Client: The target is the delta subunit of a heme-dependent oxidative N-demethylase from Pseudomonas: MSSAATNHPFSVPRYPSGQTCPAASEHLLVTQGAGQEERDALAAQLGKVRITHLALPDFPSVADLQLVLSTTLKDARVGLRLDLRGDEAFVWPLHALARAAGLLADEIFMSSSPEGTRLVFCVHCATCQPATSAGHLTCTQCGVMLEVRRHFSQRLGAYLGVCADADQPYQGVQP

The starting nanobody, numbered sequentially along its chain, is: DVQLVESGGGLVQPGGSLRLSCAASESILNIIFLAWYRQGPGEQRELVAVIVRSGRAVYADSVKGRFTISRDNAKNMVYLLMSNLRPEDTAVYYCNRDTSEPWGQGTQVTVSS

Predicted complex (target, then binder):
């Protein structure tokens, strides 16, 4: 069942439990941690299907993993399935890279939750930053105190952070 | 499944060069991802360079411009040409398909200061 919220700009993502990655000719598993248990479980489920595993701890940075993933996906053949495991701040940028590389939404599987690190988009200065589930945080770029809305943009891979005092616009000047 | 055997390491002076070789037990023609990793003393293993099936390469920032990864599908070989070596490049170097596959013995590179 696809999420009813996938095209709604203010919906939160859903991660249905029990969803399995279907067998395919090639599987690419990307994990935020070492991911050995996930790799072994997937191999047991898939049998002889070849699994290529990219684990973040083996890379100098997330940016290096992202570059390797995008480069790898440019060579992808029809039938590749991508399996992403980590918190929302990890998986959603990788989902965007995969979509940009031409993978369809049903070729990308994500195992995540809202309880980990997430991305917050500052509507004031357009900077994305990682955050916990706290309802407020200070933007690291512009210093504005943000209220984190329960609105998620799949295009940005982030929750919207609005100015905490947004109800006082310019016309509200009180000398 | 595929076994990868590293060779070509040794002792070299700073600024020197080495070429590492990785011999595969079977065809690498259709392997999506082949990479060199390294592990220095007391350090975690880290990715050094990647070569994908088409021959495109990606490098860690620490080696960009100094190292070159290549593959010879006909000979089932992957190479790492290391130039302008520095003491921090001292490590055991490993070739692998991905980090979940068994690691070989690796090949020691030592850059003496």
């Amino acid at each position: 069942m696809s999420s009813a919220a996938t095209n709604h700009p203010f919906s939160v993502p859903r991660y249905p439990s029990g969803q399995t990655c279907p067998a395919a000719s090639e599987h690419l598993l990307v994990t935020q941690g070492a991911g050995q248990e996930e790799r072994d479980a997937l191999a047991a489920q898939l049998g002889k299907v070849r699994i290529t595993h990219l684990a973040l701890p083996d890379f100098p940075s997330v940016a290096d993993l992202q570059l390797v993933l995008s480069t790898t996906l440019k060579d992808a053949r029809v039938g590749l399935r991508l399996d992403l495991r980590g918190d929302e701040a990890f998986v959603w940028p990788l989902h965007a890279l995969a979509r940009a590389a031409g993978l369809l939404a049903d070729e990308i599987f994500m195992s995540s939750s809202p309880e980990g690190t997430r991305l917050v988009f500052c509507v004031h200065c357009a900077t994305c930053q990682p955050a916990t589930s706290a309802g407020h945080l200070t933007c690291t770029q512009c210093g504005v105190m943000l209220e984190v809305r329960r609105h998620f943009s799949q295009r940005l891979g982030a929750y919207l952070g609005v100015c905490a005092d947004a109800d006082q616009p310019y016309q509200g000047v009180q000398p | 499944d595929v076994q990868l055997v590293e060779s070509g390491g040794g002792l070299v002076q700073p600024g020197g060069s080495l070429r590492l070789s990785c011999a595969a037990s079977e065809s690498i023609l259709n392997i999506i991802f082949l990479a060199w990793y390294r592990q220095g003393p007391g350090e975690q293993r880290e990715l050094v360079a990647v070569i994908v099936r088409s021959g495109r390469a990606v490098y860690a920032d620490s080696v960009k411009g100094r190292f070159t990864i290549s593959r010879d599908n006909a000979k089932n070989m992957v190479y790492l040409l290391m130039s302008n070596l520095r003491p921090e490049d001292t490590a055991v170097y490993y070739c692998n398909r991905d980090t979940s596959e068994p690691w070989g013995q690796g090949t020691q590179v030592t850059v003496s200061s």

Consultant: Every structure and every effect on binding described here is computed by a predictive model, not measured.

Client: The first round changes the binder's I to L at position 31 and R to S at position 56. What happens?

Consultant: I31, in CDR1, only grazes target R50, while R56, in CDR2, lies against target T71. The pair is predicted to be beneficial, so this variant becomes the parent, the best design so far. L31 packs against target R50, which also gains a salt bridge from the binder's E26, while S56 hardly reaches T71. Better engagement of R50 may outweigh that loss, though neither substitution can be credited separately.

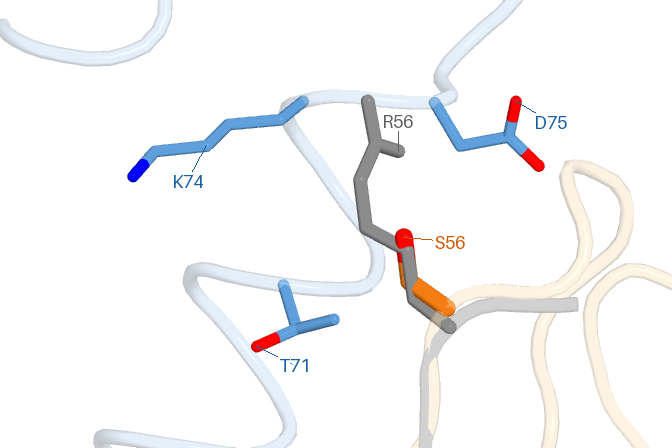
R to S at position 56 near target T71, K74 and D75, with the old side chain gray, the new one orange and target residues blue. Throughout, dashed lines are the polar contacts of just the one model drawn; some don't hold up in repeat predictions, and the text doesn't count them.

Client: What about D to S at position 98 with T to D at position 99?

Consultant: Both are in CDR3. D98 rests on target H53 and hydrogen-bonds to its backbone, and T99 packs against and hydrogen-bonds to target D58. The prediction is strongly deleterious, and the parent stays. No reliable binding mode emerges. An aspartate facing D58 could be repelled, but the loss of D98 may matter too.

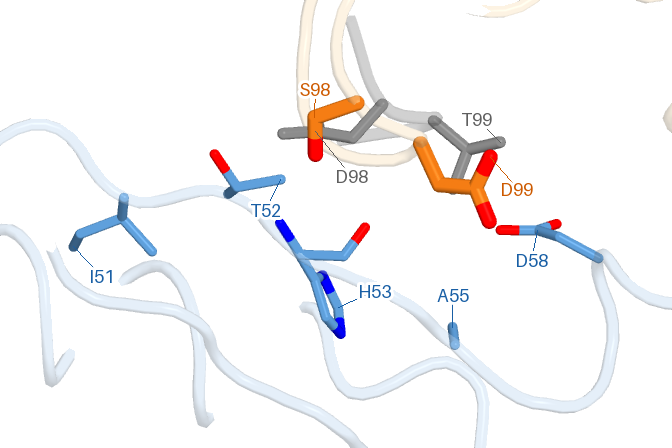
D to S at position 98 and T to D at position 99, overlaid on the parent's pose near target H53 and D58.

Client: And V to A at position 50 with R to T at position 53?

Consultant: In CDR2, V50 packs against target V68. R53 forms a salt bridge with target E26 and lies against target D75 and R77, despite sharing the latter's charge. Together the substitutions are predicted to be deleterious. A50 has no consistent contact and T53 only brushes D75, so shortening both side chains probably costs hydrophobic packing and a charge pair.

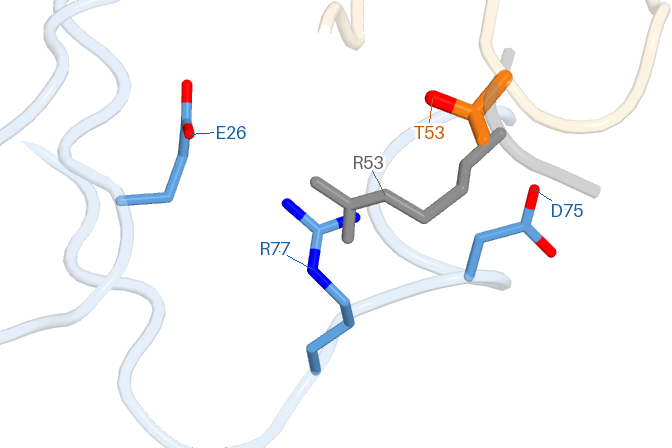
R to T at position 53, with target E26, D75 and R77.

Client: How does I to N at position 32 fare?

Consultant: I32, in CDR1, packs against target E26. This single substitution is predicted to be severely deleterious. The model cannot place the binder with confidence, which suggests that the position needs a nonpolar side chain, even beside a glutamate.

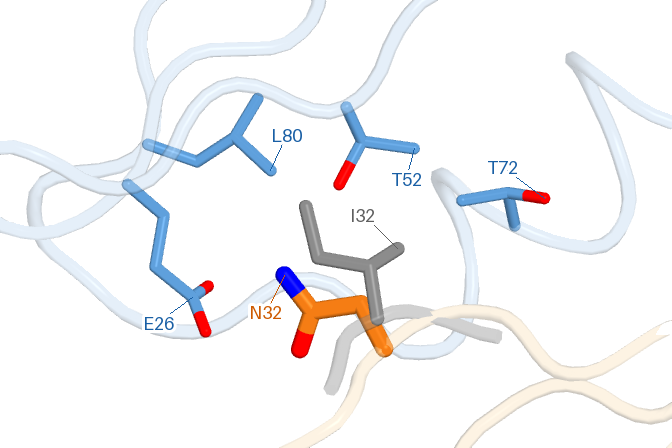
I to N at position 32, overlaid on the parent's pose near target E26, T52, T72 and L80.

Client: Next is L to F at position 31 with R to N at position 97.

Consultant: L31 packs against target R50. So does R97 in CDR3, which also hydrogen-bonds to the backbone of target I51 and sits near the positive charges of both R50 and target R39. The combination is predicted to be neutral, and the parent is kept. F31 and N97 make only glancing contacts, while binder D98 gains a salt bridge with R39. Reduced repulsion might balance lost contacts, or the two substitutions might offset each other.

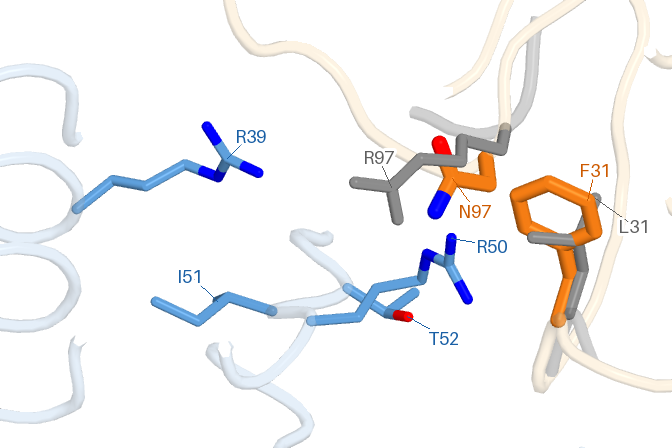
R to N at position 97 and L to F at position 31, with target R39, R50, I51 and T52.

Client: What does S to G at position 100 do?

Consultant: S100, in CDR3, nestles against target R39 and H53 and hydrogen-bonds to H53. Removing its side chain is predicted to be deleterious. G100 only skims those residues, and the binder's L47 and V50 lose their packing on target F59 and V68. The hydroxyl probably helps anchor the loop, which glycine may also make more flexible.

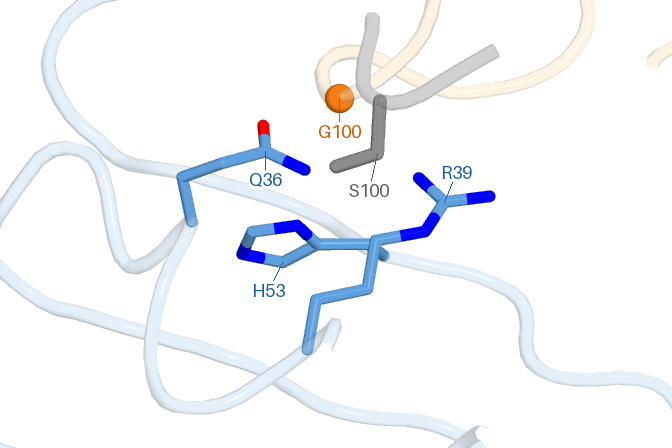
S to G at position 100, with target Q36, R39 and H53.

Client: Consider F to I at position 33 with R to E at position 53.

Consultant: F33, in CDR1, covers target T52 and L54, and R53 pairs with target E26. A deleterious effect is predicted. I33 keeps T52 but no longer reaches L54, and E53 finds no stable partner. Both the smaller hydrophobic surface and a negative charge near target E26 and D75 could contribute.

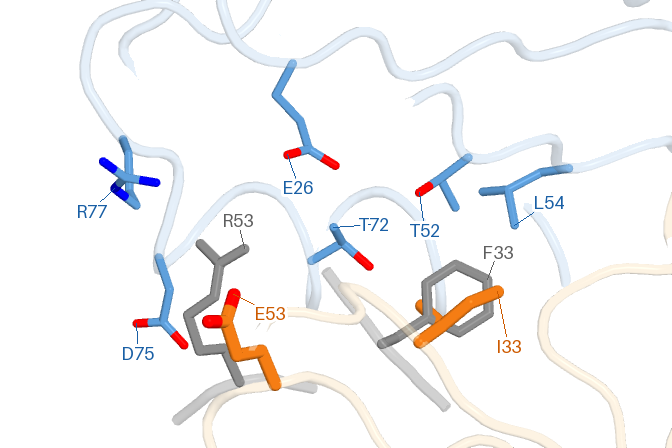
F to I at position 33 and R to E at position 53, with target E26, T52, L54 and D75.

Client: And N to F at position 30 with R to D at position 53?

Consultant: N30, in CDR1, has only faint contact with target E26 and R50, whereas R53 holds its salt bridge to that E26. This round is predicted to be strongly deleterious. The modelled placement becomes unreliable. Charge reversal beside acidic target residues is a plausible cause, but the bulky phenylalanine may share the blame.

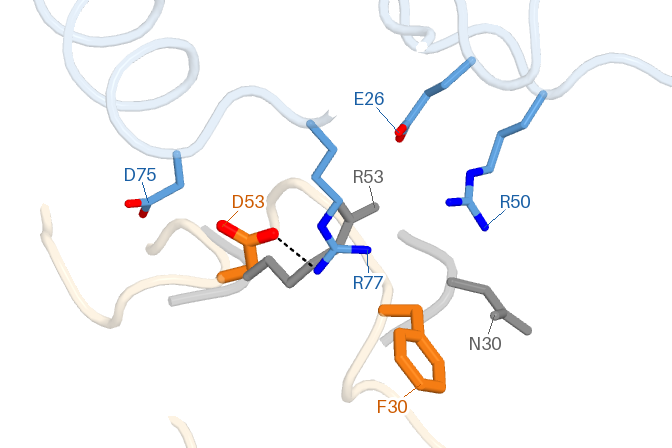
R to D at position 53 and N to F at position 30, with target E26, R50, D75 and R77.

Client: What about L to Q at position 29 with R to S at position 53?

Consultant: L29, in CDR1, just brushes target R77, and R53 spans target E26, D75 and R77. The two are predicted to be deleterious. Q29 makes no lasting contact, and S53 hydrogen-bonds to D75 but cannot supply the salt bridge. Every replacement of R53 so far accompanies a poorer prediction, which suggests the arginine matters, although it is never changed alone.

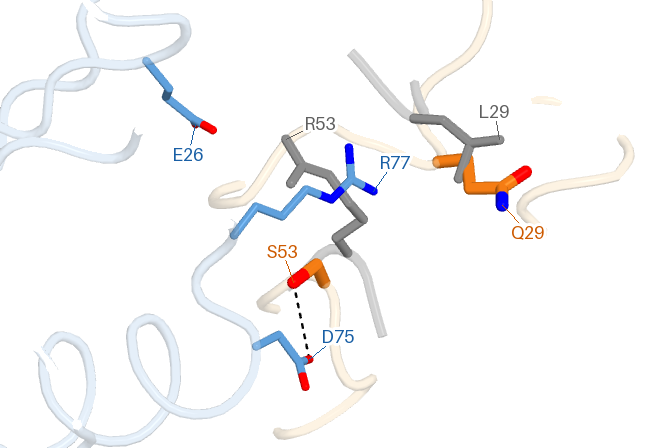
R to S at position 53 and L to Q at position 29, with target E26, D75 and R77.

Client: How about I to L at position 32?

Consultant: Here the parent's isoleucine leans on target E26. Leucine is predicted to be neutral, so the parent is unchanged. L32 packs against target L28 and T72 instead. Taken with the asparagine result, this suggests that hydrophobic character matters more here than exact branching.

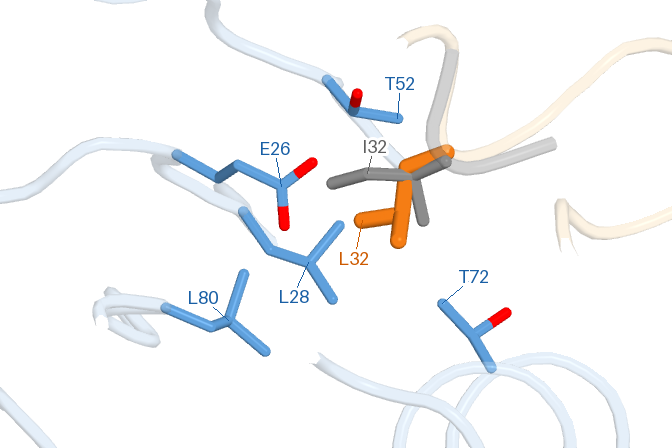
I to L at position 32, with target E26, L28 and T72.

Client: Then L to Q at position 31 with S to H at position 100?

Consultant: L31 rests on target R50, and S100 sits against target R39 and H53. The predicted effect is deleterious. H100 keeps those partners and adds a hydrogen bond to target Q36, but Q31 scarcely meets R50, and the binder's E26 loses its salt bridge there. Losses around R50 may outweigh the new bond, though the substitutions cannot be separated.

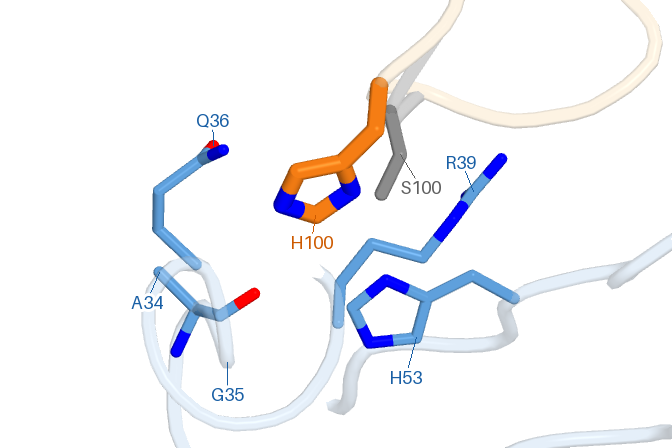
S to H at position 100, with target Q36, R39 and H53.

Client: What follows from R to E at position 97?

Consultant: R97 packs on target R50 and bonds to the backbone of target I51, with the like charges of R39 and R50 close by. Reversing its charge is predicted to be deleterious. E97 does form a salt bridge with R50, so charge pairing does not explain the result. The arginine's packing and backbone hydrogen bond may be worth more.

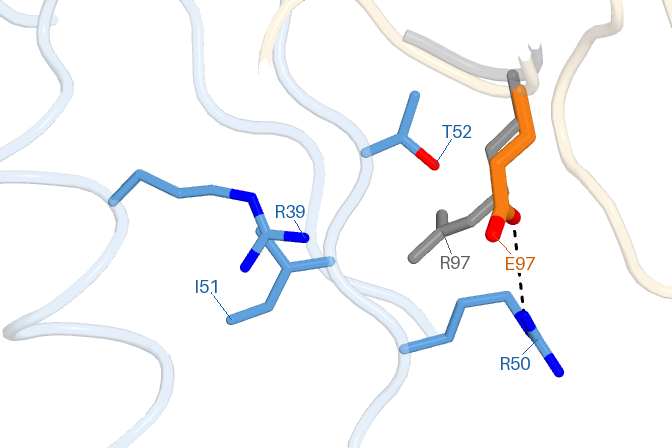
R to E at position 97, with target R39, R50, I51 and T52.

Client: And T to D at position 99 by itself?

Consultant: T99 packs against target D58 and hydrogen-bonds to it. On its own, the substitution is predicted to be strongly deleterious. Again no trustworthy pose appears, so it could account for the second round's result without any change at position 98. The likely reason is that a hydrogen-bonding hydroxyl gives way to a carboxylate facing another carboxylate.

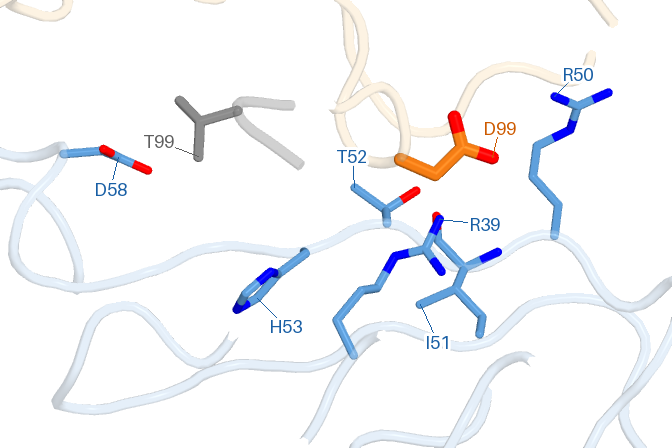
T to D at position 99, overlaid on the parent's pose near target H53 and D58.

Client: What about D to E at position 98 with S to L at position 100?

Consultant: D98 and S100 both hydrogen-bond to target H53, the former through that residue's backbone. The model predicts a severely deleterious effect. E98 forms salt bridges with target R39 and R50, but L100 only grazes target D58, and neither holds H53. Binder E26 and L31 also let go of R50. Short polar side chains seem to fit here in a way that new charge pairs cannot replace.

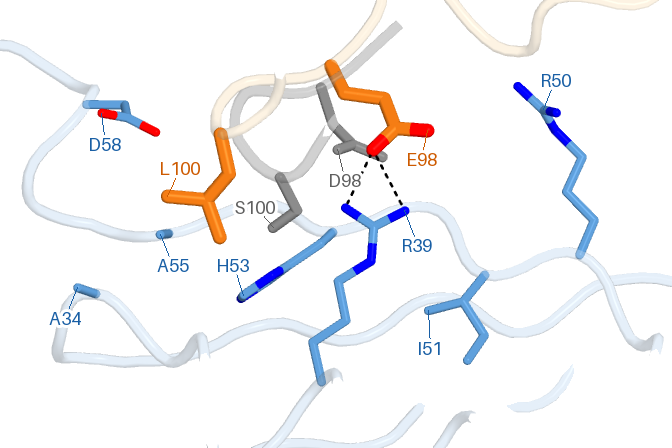
D to E at position 98 and S to L at position 100, with target R39, R50, H53 and D58.

Client: How does T to R at position 99 do?

Consultant: The threonine's partner is target D58. Arginine is predicted to be deleterious, though less so than aspartate. R99 forms a salt bridge with D58 and packs on target A55, yet binder E26 and L31 lose target R50, and binder V58 loses target T71. The charge suits the site, but the long side chain may shift the binder.

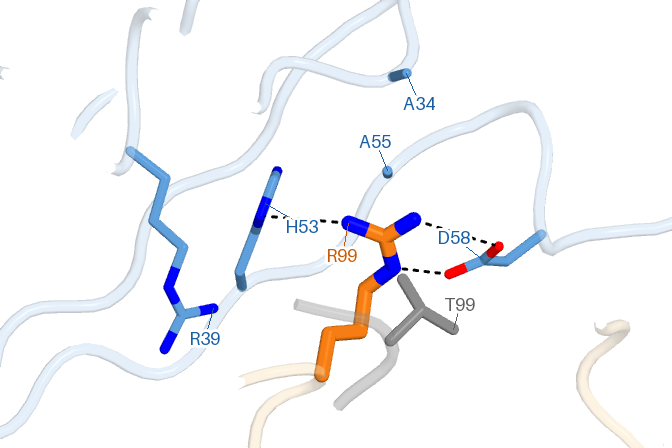
T to R at position 99, with target H53, A55 and D58.

Client: And L to F at position 29?

Consultant: L29 has only marginal contact with target R77. The larger residue is predicted to be deleterious. F29 has no persistent target contact, and binder R97 stops packing on target R50. The contacts offer little explanation, although an indirect effect on CDR1's shape is possible.

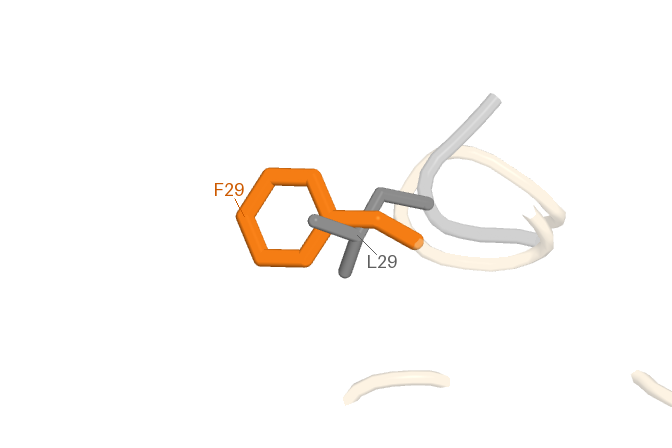
L to F at position 29, with no target residue close enough to be drawn.

Client: What does L to F at position 31 do alone?

Consultant: L31 packs against target R50. Phenylalanine is predicted to be beneficial, and this variant becomes the parent. F31 also packs on R50, and binder S54 trades packing on target D75 for another hydrogen bond to it. An aromatic ring may suit the arginine's flat, charged end better than leucine does. The earlier neutral pairing now suggests that R to N at position 97 cancels this gain.

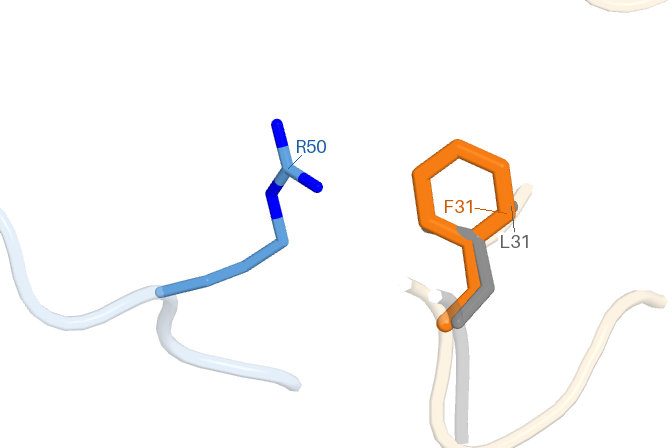
L to F at position 31, with target R50.

Client: Which design is best overall?

Consultant: That one, carrying I to F at position 31 and R to S at position 56 relative to the start. It is predicted to be far better than the starting nanobody, with a confidently modelled interface. Its sequence is: DVQLVESGGGLVQPGGSLRLSCAASESILNFIFLAWYRQGPGEQRELVAVIVRSGSAVYADSVKGRFTISRDNAKNMVYLLMSNLRPEDTAVYYCNRDTSEPWGQGTQVTVSS

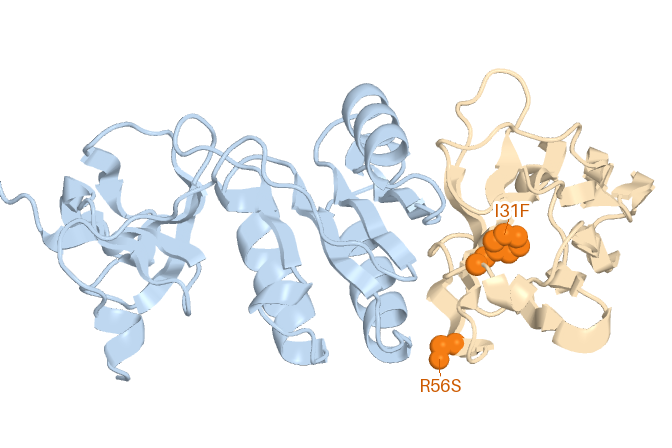
The final complex, with the target pale blue, the binder pale orange and side chains that differ from the start as orange spheres.

Client: So what does this target want from a binder?

Consultant: In CDR1, the predictions favor an aromatic residue at position 31 against target R50, assisted by binder E26, and isoleucine or leucine at position 32. F33 covers target T52 and L54, and leucine is preferred to phenylalanine at position 29.

In CDR2, the favored design lays valines 50, 52 and 58 along the target helix running from L67 to D75, with framework L47 on target F59. R53 pairs with target E26 and S54 bonds to target D75, though the case for F33, V50 and R53 rests on paired substitutions.

In CDR3, the predictions favor R97 against target R50 and I51, then short polar residues: D98 and S100 for target H53, and T99 for target D58. E101 pairs with target R39.

They argue against asparagine at position 32, glycine at 100, either charge at 99 and probably an acid at 53. A new salt bridge is not enough here, since those formed from positions 97, 98 and 99 all come with lost contacts and poorer predicted binding.